Improving a minibinder against the lectin domain of GalNAc transferase 10

The target is the ricin B-type lectin domain of human polypeptide N-acetylgalactosaminyltransferase 10, an enzyme of mucin-type O-glycosylation. The site considered here consists mostly of loops, with a short stretch of strand, and mixes charged, polar and hydrophobic side chains.

The target sequence is: AAWGEIRNVGTGLCADTKHGALGSPLRLEGCVRGRGEAAWNNMQVFTFTWREDIRPGDPQHTKKFCFDAISHTSPVTLYDCHSMKGNQLWKYRKDKTLYHPVSGSCMDCSESDHRIFMNTCNPSSLTQQWLFE

The starting binder, 72 residues long, is: METEAERRFRRALRYAKERFGVDPEDFREREPDDEDRENAREFLVDLFRASRPHPPTDEEYEEFLRLVAELL

All structures and changes in binding described here come from computation, not measurement. Each round makes one or more replacements in the best binder so far, called the reference. The first reference is the starting design, which cannot be placed reliably on the target.

Round one puts tyrosine in place of both Asp36 and Asn39, in the binder's third helix, and valine in place of its terminal Leu72. Incorporating these replacements is not expected to alter affinity. Two aromatic rings offer more surface for packing, but the binder still has no dependable position, and the reference stands.

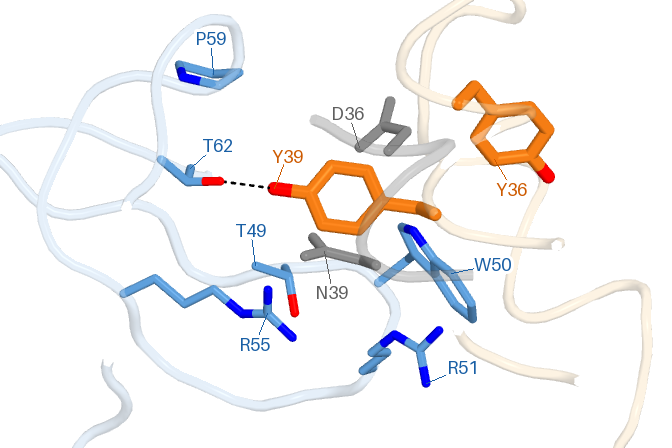
Tyrosine in place of binder Asp36 and Asn39 near target Trp50, Arg51 and Arg55, with the old binder laid onto the new pose, old side chains gray, new ones orange and target residues blue. In every panel, a dashed line is a polar contact in that particular model; only those that persist from model to model count as bonds in the text.

Round two tries glutamate in place of Asp36. The predicted effect on binding, judged against the reference, is neutral. The side chain keeps its charge and gains a methylene group, but neither version docks convincingly, so there are no trustworthy contacts to compare. The replacement is dropped.

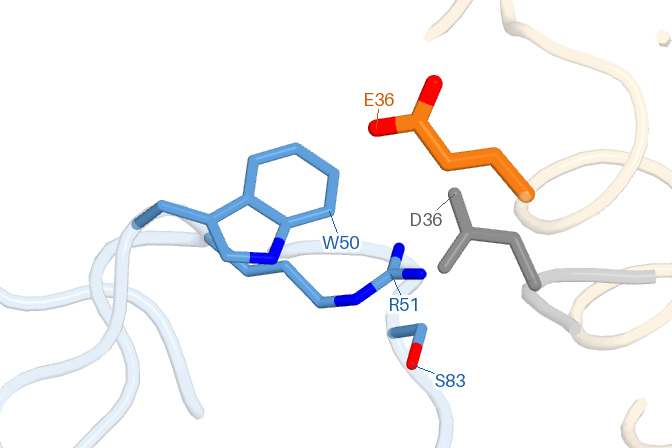
Glutamate in place of binder Asp36, with target Trp50, Arg51 and Ser83.

In round three, glutamate in place of Asn39 seems to leave predicted affinity as poor as before. Exchanging a neutral amide for a longer acid does not settle the binder on the target, and Asn39 stays.

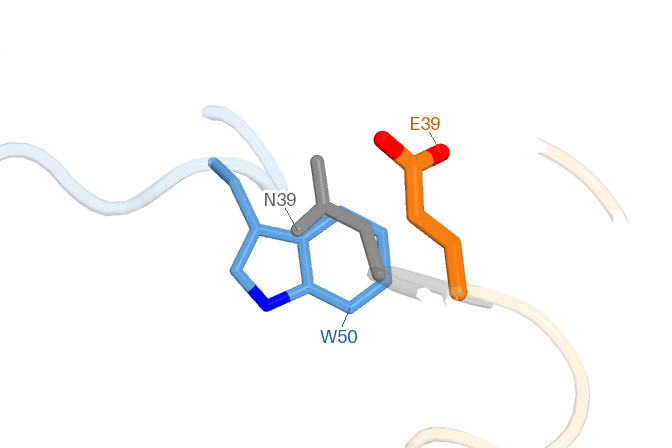
Glutamate in place of binder Asn39 near target Trp50, with the old binder superimposed on the new pose.

Round four puts tyrosine in place of both Val22, in a binder loop, and Arg30, in the second helix. Under these replacements, the modelled interface becomes neither stronger nor weaker. Added aromatic surface again leaves the binding mode uncertain, and neither tyrosine is kept.

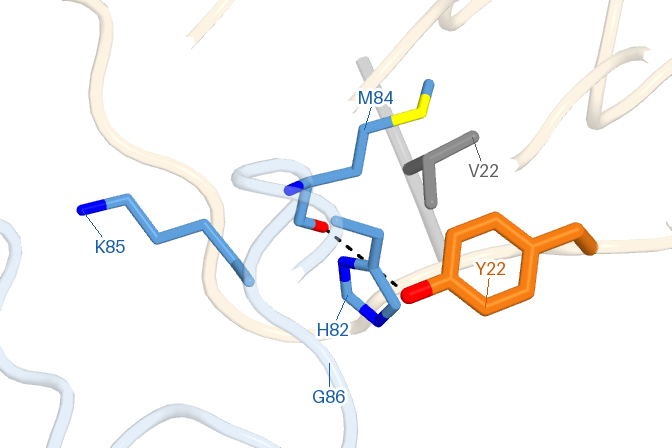
Tyrosine in place of binder Val22 near target His82, Met84, Lys85 and Gly86, with the old binder superimposed on the new pose.

Round five tries aspartate in place of Asn39. Incorporating it is predicted to make no difference to affinity. Aspartate adds a negative charge with little change of shape, but the binder's placement remains unresolved and the reference is unchanged.

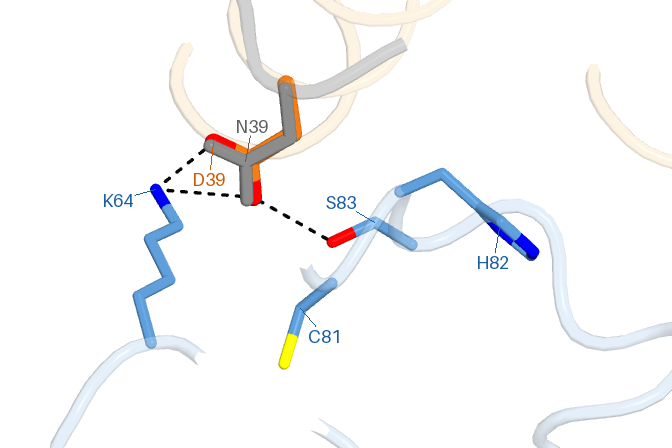
Aspartate in place of binder Asn39, with target Lys64, Cys81, His82 and Ser83.

Round six tries glutamine in place of Asn39. Its computed effect on binding, relative to the reference, is neutral. The longer amide yields no credible complex and is discarded. Comparisons between such poorly placed designs say little about what a position would prefer within a formed interface.

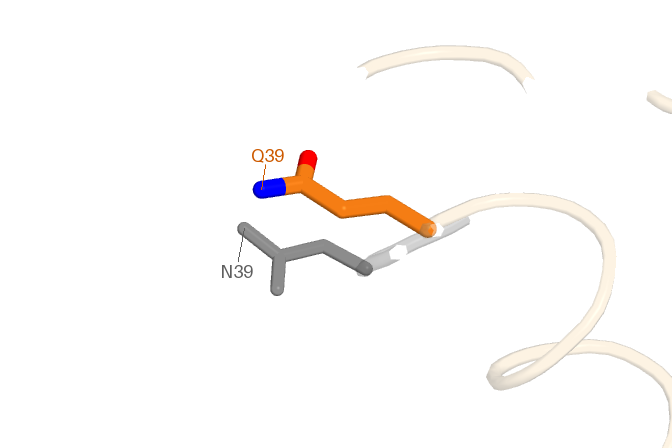
Glutamine in place of binder Asn39, with the old binder laid onto the new pose and no target residue near enough to draw.

Round seven puts glutamate in place of Lys17 and histidine in place of Phe20, both in the first helix, and arginine in place of Asp46, in the third. Together they seem to enhance predicted affinity, and the binder now takes up a defined position. Its His20 hydrogen bonds to target Asn87, including a link from backbone to backbone. Its Arg46 forms a salt bridge with target Asp80, an acid that the former aspartate would presumably repel. Binder Glu17 makes no lasting contact with the target.

Charge pairing is an attractive explanation, but the three replacements arrive together and none can be given the credit alone. All three enter the new reference.

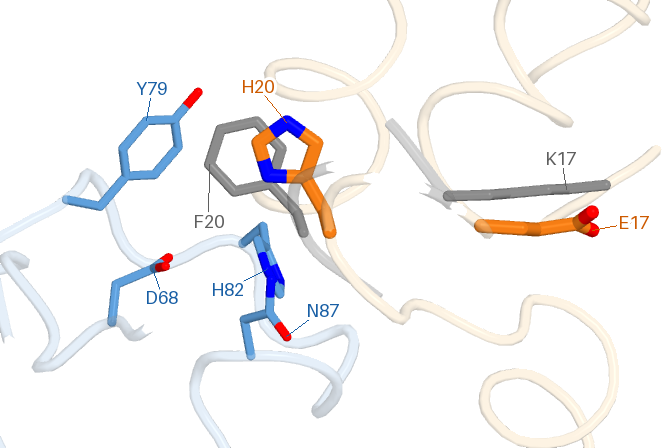
Histidine in place of binder Phe20 and glutamate in place of Lys17, with target Asp68, Tyr79, His82 and Asn87.

Round eight puts aspartate in place of both Arg30, in the second helix, and Glu42, in the third. Under this pair, the interface is predicted to become stronger. In the reference, binder Arg30 lies against target Lys85, bringing positive charges together, whereas Asp30 forms a salt bridge with that lysine. Binder Glu42 only grazes target Lys64, and the shorter Asp42 has no consistent partner. Next door, binder Phe43 gains packing against target Met84.

Turning repulsion into attraction at position 30 is the likeliest cause, although this round does not separate the two replacements. Both are carried forward.

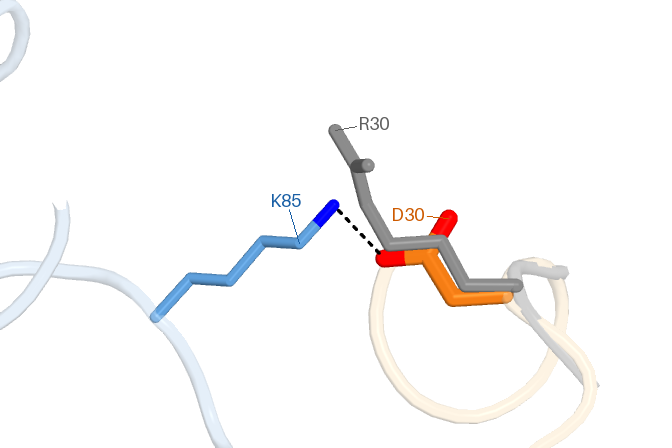
Aspartate in place of binder Arg30, with target Lys85.

Round nine returns to glutamate in place of Asp36. Incorporating it is now expected to boost affinity slightly. Either acid forms a salt bridge with target Arg51 and rests against target Ser83, though glutamate gives up the hydrogen bond to that serine. Meanwhile, binder Asp30 gains a backbone hydrogen bond to Arg51, and binder Asp33 loses its salt bridge to it.

The longer side chain may suit the spacing around the arginine, but this mixed exchange does not clearly explain the small gain. Glu36 joins the reference. The same replacement shows no benefit in round two, so its value depends on the rest of the binder.

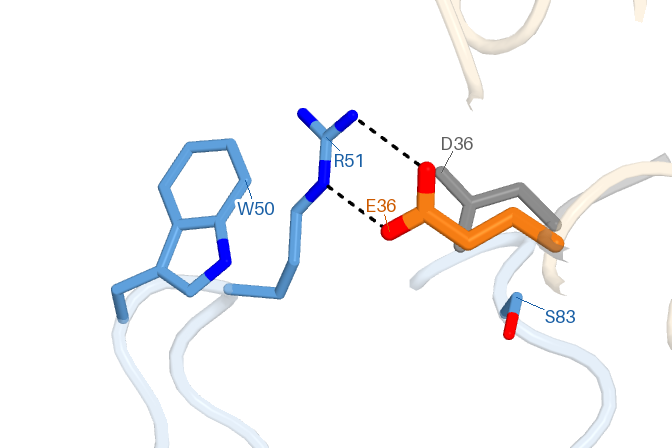
Glutamate in place of binder Asp36, with target Trp50, Arg51 and Ser83.

Round ten puts histidine in place of Gly21, in the loop after the first helix, and aspartate in place of Asn39. The predicted effect on binding, judged against the reference, is about neutral. Where glycine only brushes target Gly86, Asn87 and Val102, histidine packs against them and hydrogen bonds to Asn87. Binder Asn39 hydrogen bonds to target Lys64 and Ser83 and lies against His82; aspartate keeps these partners and makes a salt bridge with the lysine.

Elsewhere, binder Asp33 and Glu36 gain contact with target Arg51, but binder Asp30 loses its backbone hydrogen bond there, and binder Pro24 loses its packing on target Met84. Gains and losses may cancel, and neither replacement is kept.

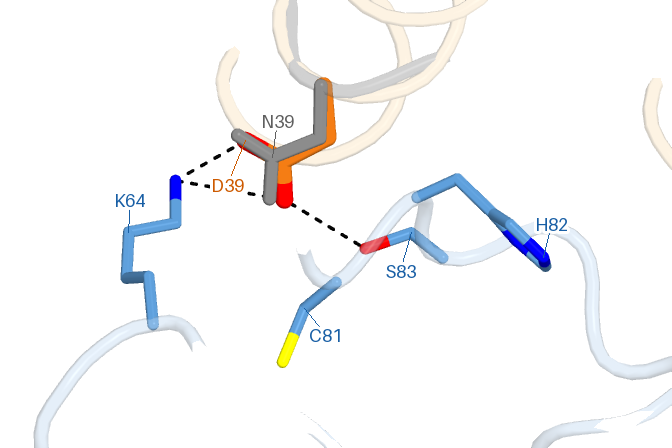
Aspartate in place of binder Asn39, with target Lys64, Cys81, His82 and Ser83.

Round eleven puts phenylalanine in place of His20, arginine in place of Asp30 and aspartate in place of Asn39. The combination seems to diminish predicted affinity greatly, and the binder can no longer be placed with confidence. In the reference, His20 packs against target Tyr79 and shares a backbone hydrogen bond with target Asn87, while Asp30 pairs with target Lys85.

Because Asp39 is tolerated in round ten, albeit alongside His21, suspicion falls on the two reversions to starting residues. One removes the polar ring at position 20, and the other restores a charge likely to repel the lysine. The reference is retained.

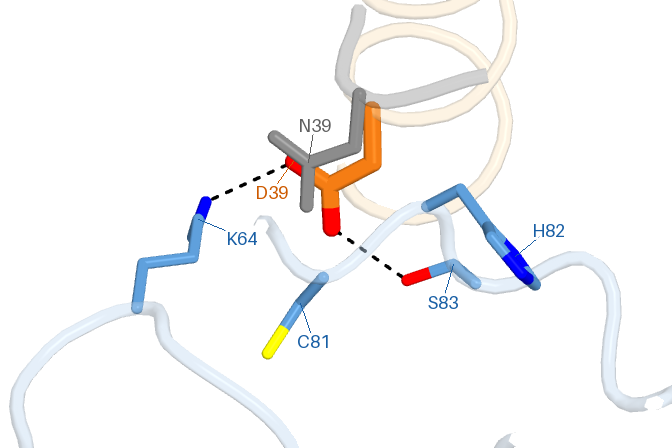
Aspartate in place of binder Asn39, shown beside target Lys64, Cys81, His82 and Ser83.

Round twelve puts tyrosine in place of His20, isoleucine in place of Val22 and alanine in place of Glu35, in the third helix. Under these replacements, the modelled interface becomes far weaker, and no reliable arrangement survives. In the reference, binder Val22 packs against target Met84, while binder Glu35 scarcely reaches target Lys64.

Isoleucine could crowd the methionine, or tyrosine could be too large to sit beside target Tyr79. Every design with phenylalanine or tyrosine at position 20 lacks a dependable placement, which suggests a preference for the smaller histidine, though no variant tests this alone. The replacements are rejected.

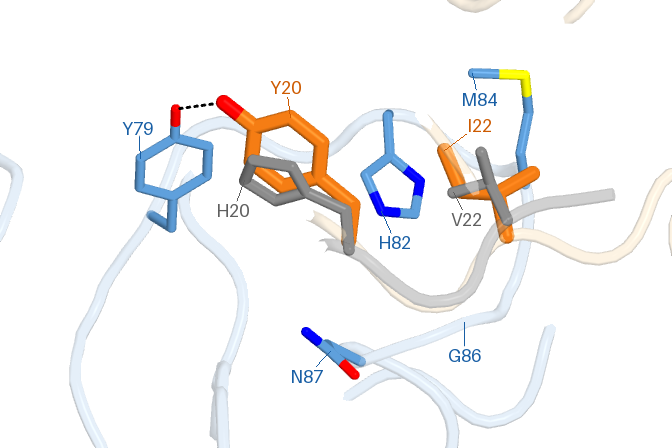
Tyrosine in place of binder His20 and isoleucine in place of Val22, with target Tyr79, His82, Met84, Gly86 and Asn87.

Round thirteen puts histidine in place of Gly21, arginine in place of Asp30 and glycine in place of the loop residue Glu31. Incorporating them is predicted to reduce affinity. Binder His21 again packs against target Gly86 and Val102 and hydrogen bonds to Asn87. Binder Arg30 hydrogen bonds to the backbone of target Ser83, but sets a positive charge against target Lys85 where there was a salt bridge. Gly31 loses the glutamate's marginal contact with target Arg51.

Binder Arg19, Val22 and Asp33 gain contacts with target Ile70, His82 and Arg51, respectively, yet these do not compensate. Repulsion at position 30 fits rounds eight and eleven too, although glycine may also loosen the loop. The reference stands.

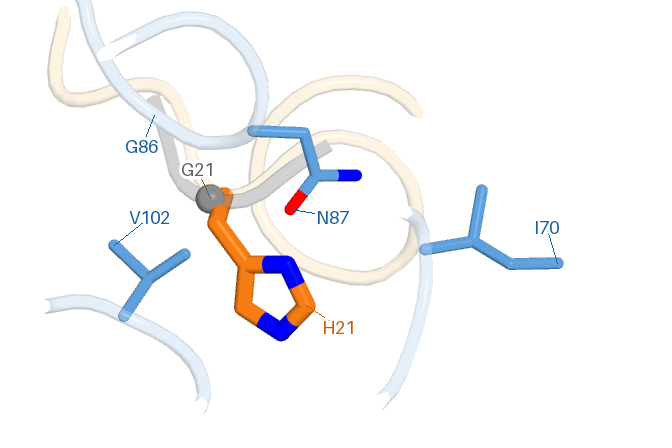
Histidine in place of binder Gly21, with target Ile70, Gly86, Asn87 and Val102.

Round fourteen tries leucine in place of Pro24, in the second helix. The computed effect on binding, compared with the reference, is a reduction. Proline packs against target Met84, whereas leucine, despite its size, hardly meets it. Binder Arg46 also loses its packing against target Asp80. Proline's compact ring probably fits the methionine better, and its restricted backbone may help to position the binder. Pro24 stays.

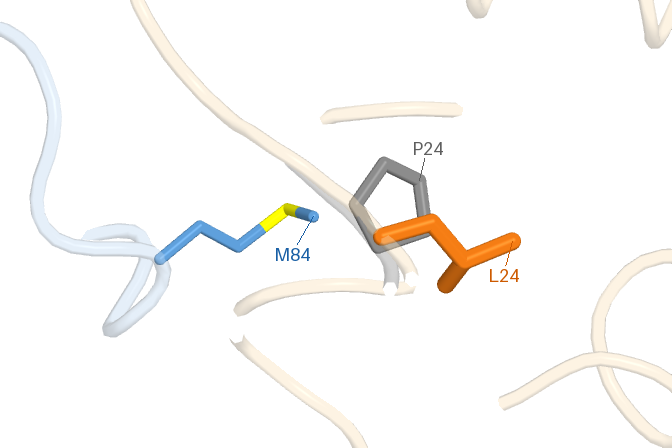
Leucine in place of binder Pro24, with target Met84.

The best design overall is the reference established in round nine, which carries Glu17, His20, Asp30, Glu36, Asp42 and Arg46. It is predicted to bind far better than the start, although its modelled interface commands only moderate confidence.

Its sequence is: METEAERRFRRALRYAEERHGVDPEDFREDEPDDEERENARDFLVRLFRASRPHPPTDEEYEEFLRLVAELL

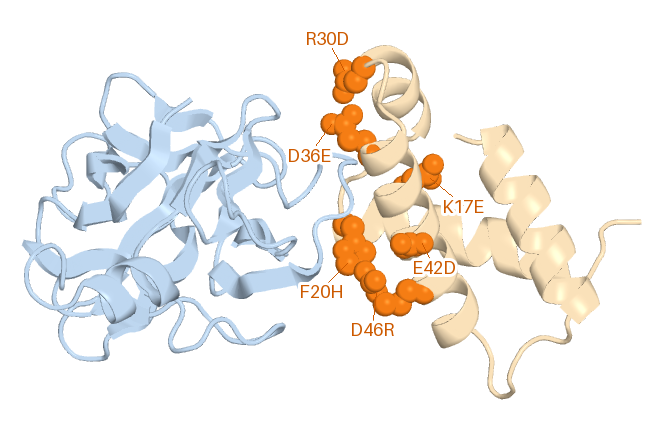
The whole final complex, with the target pale blue, the binder pale orange and the side chains that differ from the start as orange spheres.

For this target, the predictions favor a hydrophobic center flanked by complementary charges. Binder Val22, Pro24, Phe27, Ala40 and Phe43 gather around target Met84, with Phe43 also meeting target Tyr79 and His82. Around them, the favored residues are aspartate at position 30 for target Lys85, an acid at 36 for target Arg51, with glutamate slightly ahead, and arginine at 46 for target Asp80. Hydrogen bonds complete the fit: binder Arg19 and His20 make backbone bonds with target Asn87, Ala40 does so with target His82, and Asn39 bonds to target Lys64 and Ser83.

The predictions argue against leucine at position 24 and, on the evidence of combined replacements, against a positive charge at 30 or a ring larger than histidine's at 20. They also give no reason to add contacts for their own sake, since neither design with histidine at position 21 improves on the reference.